# Side-chain replacements in a nanobody against a DUF4286 family protein

A helical methionine, met by two aromatic framework residues of the nanobody, distinguished the binding site on the target, a DUF4286 family protein from an Alphaproteobacteria bacterium. All structures and binding effects were computed and await experimental testing.

Target sequence: MYVKVVQFTSTSKMQKDMLGAYLQNIWFPQLIELGALSCRYVSLDGTKSMMINMFPDEAIGDSVKVGREEQRNELVQQHKFTVFKGYSEYFLEK

Starting nanobody, numbered sequentially along its chain: QVQLQESGGGLVQAGGSLRLSCAGSGRTDDISAYAWFRQAPGKEREFVSSIHIKIGAPVYRDSVKGRFTIARDNAANAVYLQMNSLKPEDTAVYYCAAADNPTGADYWGQGTQVTVSS

Folding the sequences together gives this model.
């Protein structure tokens, strides 16, 4: 499975809370519809957060675009982000 | 600066409805989004709903989706939260908030109490 992790630092606590709700209610449902296997949001200390999205392969994971261009443009104004990606090699699940 | 005034809170029985209003004044031209948050006693303030000013794409907390509706009246420079099928767990102080994109500044109203009795 191909994994993309996006780490966010928001400009305020309000912006972090709005981001989490937007991801859960808009971004994640669209990612699942476009082929994601799972989506998770993690609230970290302060104004930091991350999302962890899993895909069948890199081709699907790197080709998906979510939401309107206007909303994506606003996200980069209010949130600093860093993307990590790679294949899941080892795991155990309950 | 932006000033926010909430109104419409009160006491209501479970299953009932309330409509909260938030009037914005001052320099509102740079506001990109309005939001509603709530805080119950002894709990952290939590997100309820938001609406982007230009796009108009509302977002809801899962627990209120289908029951609450956020709407904006551009002419009145106001934001509303229609709350239907109210439950006792919706009891909280409800805060209007506004986000200013260029500066990243957050603006908050004073809060309005919503109490839902069984």
């Amino acid at each position: 499975m191909y994994v993309k992790v996006v780490q966010f630092t928001s400009t305020s606590k309000m912006q972090k809370d709005m981001l989490g709700a937007y991801l859960q209610n808009i971004w994640f449902p669209q990612l699942i519809e476009l082929g994601a296997l799972s989506c998770r949001y993690v609230s970290l200390d302060g104004t930091k957060s991350m999302m962890i999205n899993m895909f069948p392969d890199e081709a699907i994971g790197d080709s998906v675009k979510v939401g309107r261009e206007e909303q994506r443009n606003e996200l980069v104004q209010q949130h600093k982000f860093t993307v990590f990606k790679g294949y899941s090699e080892y795991f155990l699940e309950k | 600066q932006v000033q926010l005034q909430e109104s419409g809170g009160g006491l209501v029985q479970a299953g009932g409805s309330l409509r909260l209003s938030c009037a914005g004044s001052g320099r509102t031209d740079d506001i990109s989004a309005y939001a509603w948050f709530r805080q119950a006693p002894g709990k952290e303030r939590e997100f309820v709903s938001s609406i982007h000013i230009k796009i108009g794409a509302p977002v809801y907390r899962d627990s209120v989706k289908g029951r609450f509706t956020i709407a904006r009246d551009n002419a009145a420079n106001a934001v509303y939260l229609q709350m239907n099928s109210l439950k006792p767990e919706d009891t909280a102080v409800y805060y209007c908030a506004a986000a200013d994109n260029p500066t990243g500044a957050d603006y908050w109203g004073q809060g309005t109490q919503v109490t839902v009795s069984s």

Binder Phe37 and Trp108 met that methionine, target Met14, while binder Phe47 and Val59 covered target Met18, Ala21 and Tyr22. The CDR loops also reached a polar stretch of the target between Arg68 and Gln78. All replacements were made in the binder.

## 1. Gly104Asn

The Gly104Asn variant was predicted to bind better and became the running best. In CDR3, glycine had only grazed target Thr11, Ser12 and Gln78. Asparagine rested against Thr11, probably filling space that glycine left empty.

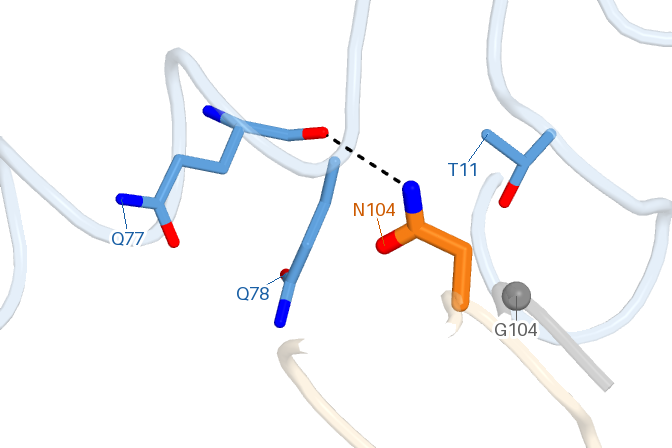
Gly104Asn near target Thr11, Gln77 and Gln78, with the old residue gray, the new one orange and target residues blue. Dashes in these pictures mark polar contacts in a single prediction; the text follows the consensus of the predictions, so the two can differ.

## 2. Ala57Asn

For Ala57Asn, predicted binding improved, and the replacement was kept. The CDR2 alanine had scarcely reached target Ile26. The longer, polar asparagine lay against Ile26 and hydrogen-bonded to target Gln71, apparently suiting this mixed surface. Binder Ala35 also gained contact with target Met18.

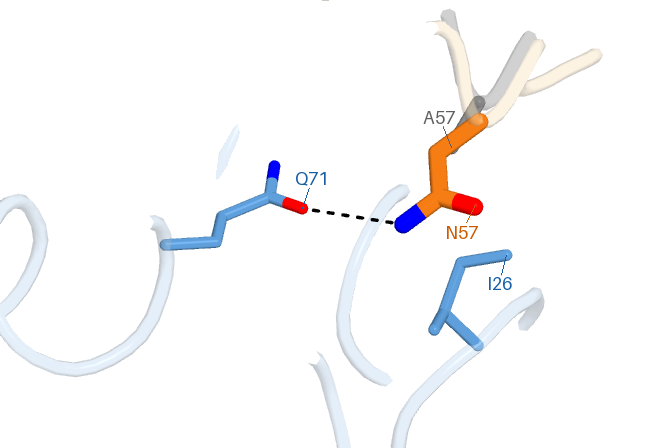
Ala57Asn with target Ile26 and Gln71.

## 3. Ser32Pro/Ser50Asn/Asn104Asp/Asp106Tyr

Under Ser32Pro/Ser50Asn/Asn104Asp/Asp106Tyr, computed affinity fell sharply, and the variant was dropped. Both serines had made only marginal contact. In CDR3, Asn104 had touched target Thr11 and bonded to the target backbone at Gln77, while Asp106 had hydrogen-bonded to target Ser12 and lain against Met14. The variant could not be placed reliably on the target, and no single replacement could be blamed.

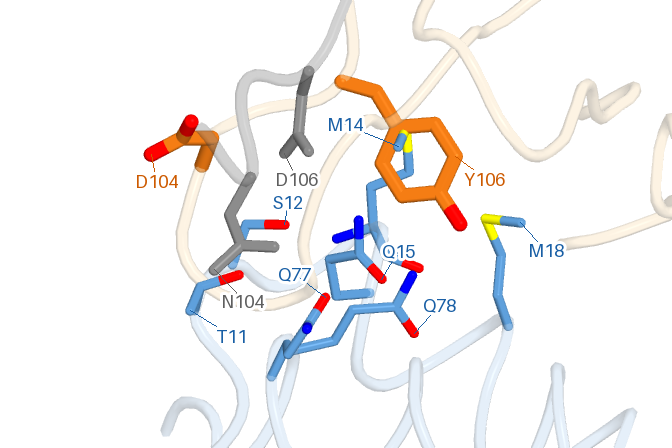
Asp106Tyr and Asn104Asp overlaid on the earlier pose, near target Thr11, Ser12, Met14 and Gln77.

## 4. Ile55Leu

With Ile55Leu, recognition of the target was expected to deteriorate, so isoleucine stayed. This CDR2 residue had contacted target Arg68, Glu70 and Gln71, and leucine lost Arg68, perhaps because it branches differently. Binder Ala35 also left target Met18, and binder Asn104 exchanged its bond to the target's Gln77 backbone for one to Gln78.

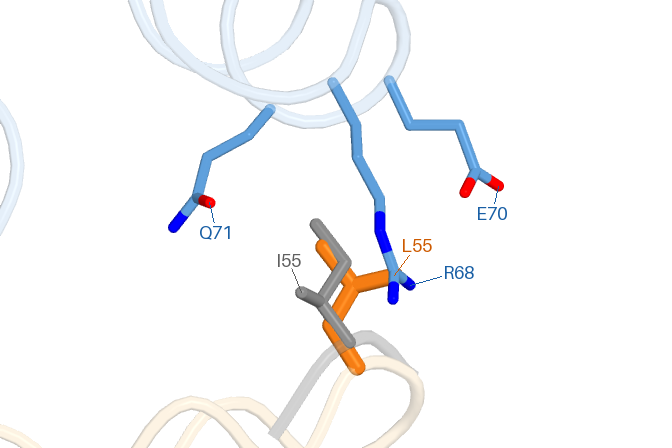
Ile55Leu with target Arg68, Glu70 and Gln71.

## 5. Ile55Ser

The Ile55Ser variant was predicted to bind far worse and was discarded. Isoleucine's packing against target Arg68, Glu70 and Gln71 gave way to a backbone hydrogen bond with Arg68, and binder Asn104 lost its bond to target Gln77. In this setting, the small serine apparently could not compensate for the lost packing.

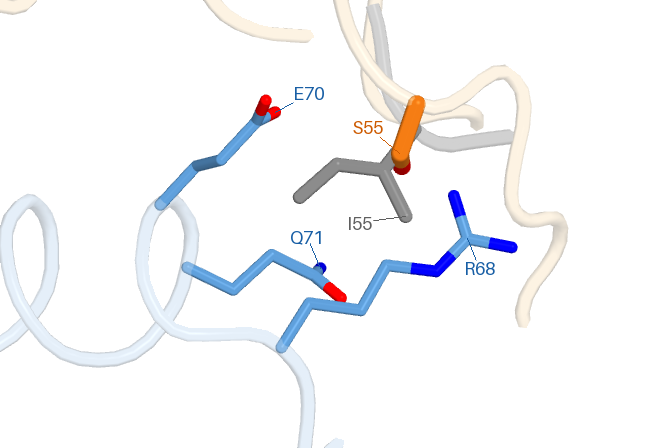
Ile55Ser with target Arg68, Glu70 and Gln71.

## 6. Ala99Met

For Ala99Met, modelled binding deteriorated severely, and the running best stood. The CDR3 alanine had lightly touched target Met14 and Gln15. No dependable complex emerged with methionine, whose long side chain may not have fitted so close to the helix.

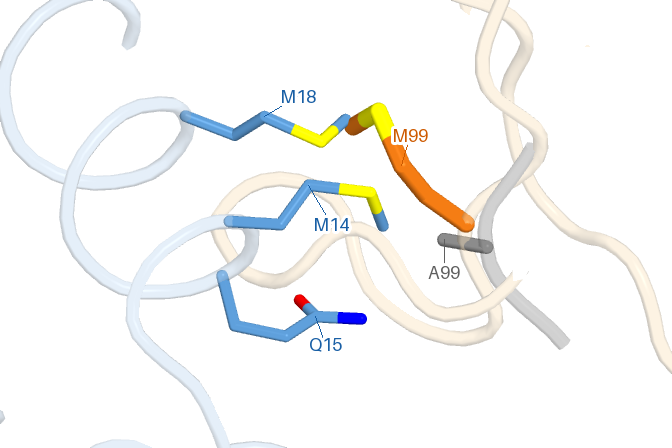
Ala99Met overlaid on the earlier pose, near target Met14, Gln15 and Met18.

## 7. Asp106Thr

Under Asp106Thr, predicted affinity dropped steeply, and aspartate was retained. The variant's binding geometry was uncertain. Threonine is polar but branches near the backbone, so it may have been unable to reproduce aspartate's hydrogen bond to target Ser12 and fit against Met14.

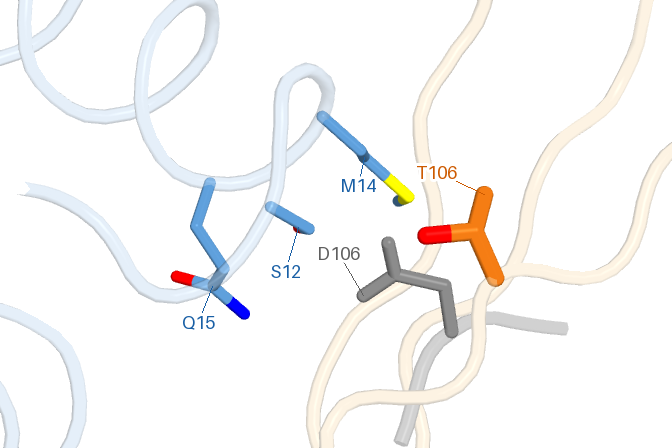
Asp106Thr with target Ser12, Met14 and Gln15.

## 8. His52Tyr/Ile55Ser/Pro58Leu

With His52Tyr/Ile55Ser/Pro58Leu, recognition was predicted to improve, and all three CDR2 replacements were carried forward. His52 had contacted target Gln71 and hydrogen-bonded to Glu74, whereas the larger tyrosine ring lay against target Tyr22 and Glu74. Ser55 gave up isoleucine's packing for a hydrogen bond to Glu74, and binder Asn57 switched its bond from Gln71 to the same glutamate. Position 58 remained peripheral, while binder Val59 gained contact with target Ile26.

Ile55Ser had been strongly unfavorable alone, so its effect seemed to depend on its neighbors. Removing histidine may have freed Glu74 for other donors, although no variant isolated this.

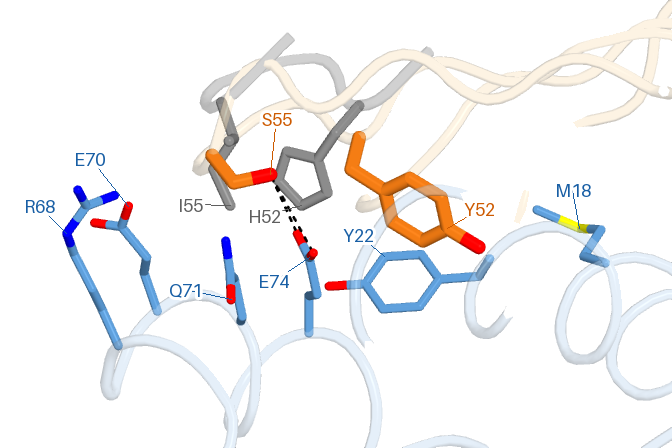
His52Tyr and Ile55Ser with target Tyr22, Gln71 and Glu74.

## 9. Ser50Lys/Tyr52Ile/Ser55Val/Asn57Asp

The Ser50Lys/Tyr52Ile/Ser55Val/Asn57Asp variant was computed to bind much worse and was dropped. Lys50 pressed on target Met18, which serine had only brushed. Ile52 kept contact with target Tyr22, Val55 met target Glu70 and Gln71, and Asp57 stayed on target Ile26 while bonding to Gln71. Positions 52, 55 and 57 all lost target Glu74, a plausible cause, perhaps compounded by the new negative charge nearby.

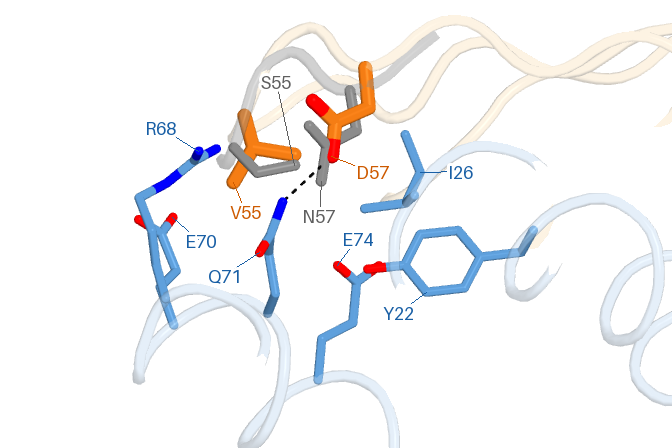
Asn57Asp and Ser55Val with target Ile26, Glu70, Gln71 and Glu74.

## 10. Ala33Arg/Asn57Gln/Val59Lys/Ala97Ser

For Ala33Arg/Asn57Gln/Val59Lys/Ala97Ser, predicted binding deteriorated greatly, and none was kept. Ala33 and Ala97 had bordered target Met18 and Met14, respectively. Asn57 had bridged target Ile26 and Glu74, and Val59 had nestled among target Ala21, Tyr22, Asn25 and Ile26. Long, charged side chains may have suited these largely nonpolar surroundings poorly, but no trustworthy arrangement was obtained to show it.

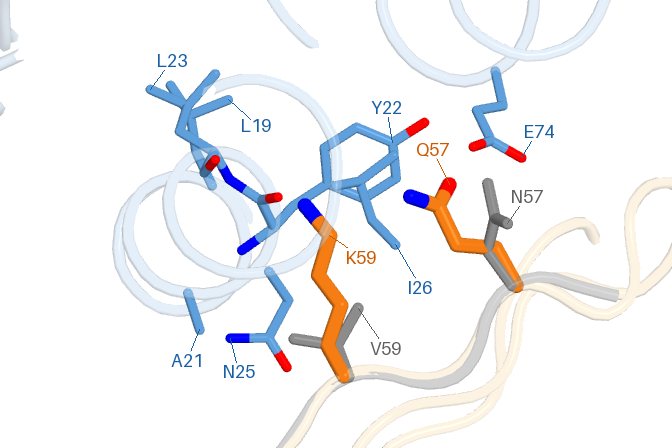
Val59Lys and Asn57Gln overlaid on the earlier pose, near target Ala21, Tyr22, Ile26 and Glu74.

## 11. Ala33Pro

Under Ala33Pro, computed affinity held roughly steady, and the running best was unchanged. In CDR1, proline settled against target Met18, which alanine had hardly touched. Binder Ala35 lost its own contact with Met18, so the changes may have cancelled.

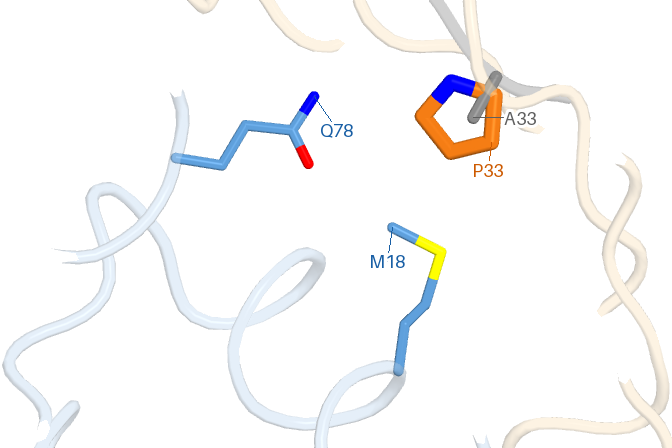
Ala33Pro with target Met18 and Gln78.

## 12. Asp106Trp

With Asp106Trp, recognition was expected to deteriorate sharply, and the variant was set aside. Its position on the target was unresolved. The bulky indole probably could not occupy the space where aspartate had bonded to target Ser12 beside Met14.

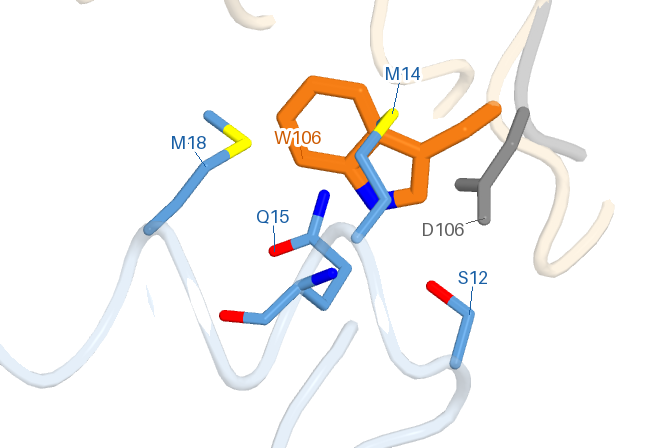
Asp106Trp overlaid on the earlier pose, near target Ser12, Met14 and Gln15.

## 13. Tyr52Ser/Ser55Arg/Ala99Ser

The Tyr52Ser/Ser55Arg/Ala99Ser variant was predicted to bind far worse and was rejected. Ser52 lost the ring's contacts with target Tyr22 and Glu74. Arg55 met target Gln71 and formed a salt bridge with Glu74 in place of serine's hydrogen bond, but approached the like charge of target Arg68. Ser99 added hydrogen bonds to target Gln15 and Gln78, while binder Asn57 and Asn101 lost theirs to Glu74 and Gln78, respectively. The new polar contacts apparently did not offset these costs.

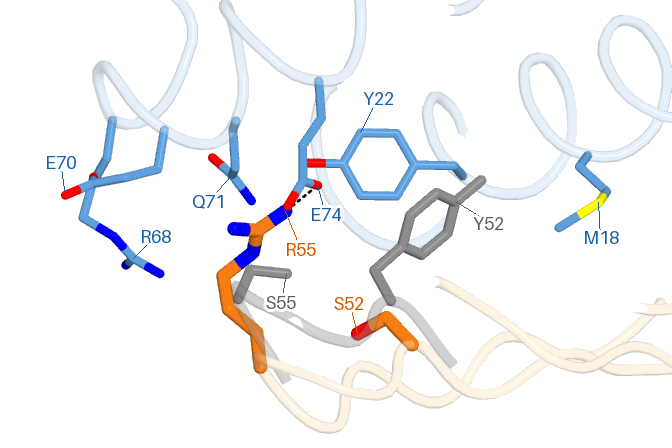
Ser55Arg and Tyr52Ser with target Tyr22, Arg68, Gln71 and Glu74.

## 14. Ser55Asn/Asn57Met/Asn101Leu/Asp106Met

For Ser55Asn/Asn57Met/Asn101Leu/Asp106Met, modelled binding weakened greatly, and the running best stood. The original residues had hydrogen-bonded to target Glu74, Gln78 and Ser12. Methionine and leucine were unlikely to preserve such bonds, although the new contacts could not be established.

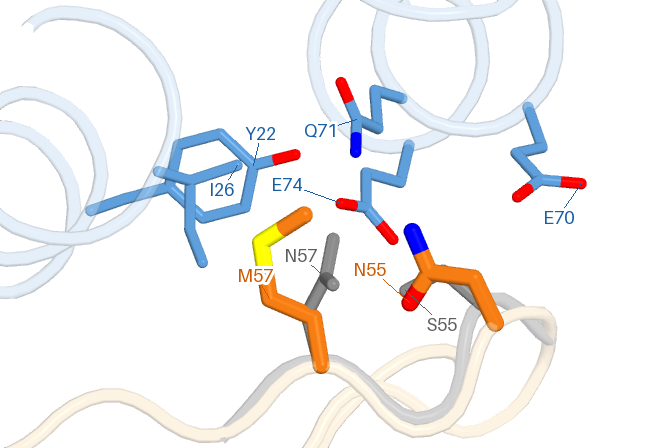
Asn57Met and Ser55Asn overlaid on the earlier pose, near target Ile26, Gln71 and Glu74.

## 15. Ser50Thr/Tyr52Ser/Asn101Glu/Asp106Arg

Under Ser50Thr/Tyr52Ser/Asn101Glu/Asp106Arg, predicted affinity fell steeply, and the variant was discarded. Besides a modest change near target Met18, it removed the ring against target Tyr22, made the partner of target Gln78 acidic, and reversed the charge beside target Ser12. No reliable complex was found, and these effects could not be separated.

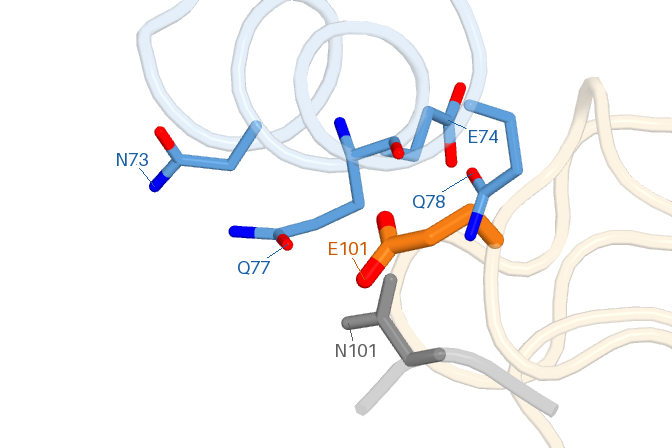
Asn101Glu overlaid on the earlier pose, near target Glu74, Gln77 and Gln78.

## 16. Ala33Pro/Ala99Val/Pro102Arg/Asp106Asn

With Ala33Pro/Ala99Val/Pro102Arg/Asp106Asn, recognition was predicted to improve, and the variant became the running best. Asn106, close to aspartate in shape, preserved the contacts with target Ser12 and Met14 and added a hydrogen bond to Gln15. Val99, larger than alanine but shorter than methionine, fitted against target Gln15 and Gln78. Pro33, roughly neutral alone, again took over from binder Ala35 on target Met18. Arg102, like the proline before it, made no persistent contact.

Elsewhere, the backbone of binder Ser32 bonded to target Gln78, binder Ala97 met target Met14, and binder Asn101 lost its packing against target Gln77. The contacts pointed to positions 99 and 106, but neither replacement was tested alone.

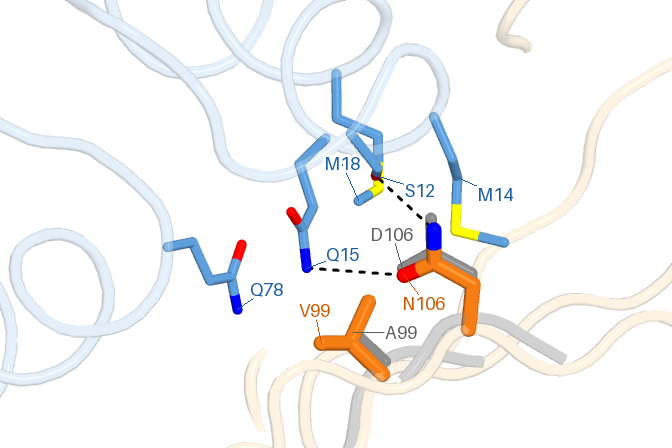
Asp106Asn and Ala99Val with target Ser12, Met14, Gln15 and Gln78.

## The best design and what the target favored

Variant 16 was the best overall, with a confidently modelled interface and far better predicted binding than the start. It carried Ala33Pro/His52Tyr/Ile55Ser/Ala57Asn/Pro58Leu/Ala99Val/Pro102Arg/Gly104Asn/Asp106Asn.

Final sequence: QVQLQESGGGLVQAGGSLRLSCAGSGRTDDISPYAWFRQAPGKEREFVSSIYIKSGNLVYRDSVKGRFTIARDNAANAVYLQMNSLKPEDTAVYYCAAVDNRTNANYWGQGTQVTVSS

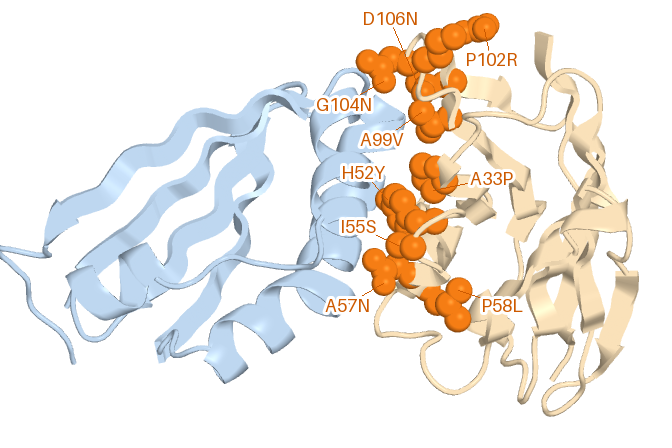
The final complex, with the target pale blue, the binder pale orange and side chains that differ from the start as orange spheres.

The predictions favored nonpolar cover over target Met14, Met18, Ala21, Tyr22 and Ile26. Binder Phe37, Phe47 and Trp108, which were never varied, supplied much of it, together with Val59 and an aromatic ring at position 52.

Around this core, they favored compact hydrogen-bonding side chains: binder Asn57 and Ser55 toward target Glu74, binder Asn101 toward target Gln78, and binder Asn104 between target Thr11 and the Gln77 backbone. Ser55 was favored only alongside Tyr52 and Leu58; without them, isoleucine did better. Binder position 106 suited aspartate or asparagine facing target Ser12, and position 99 suited alanine or valine.

The predictions argued against threonine or bulky residues at 106 and methionine at 99. Less directly, from combined replacements, they argued against removing the ring at 52, giving up the bonds to target Glu74, or placing charges against the nonpolar patch.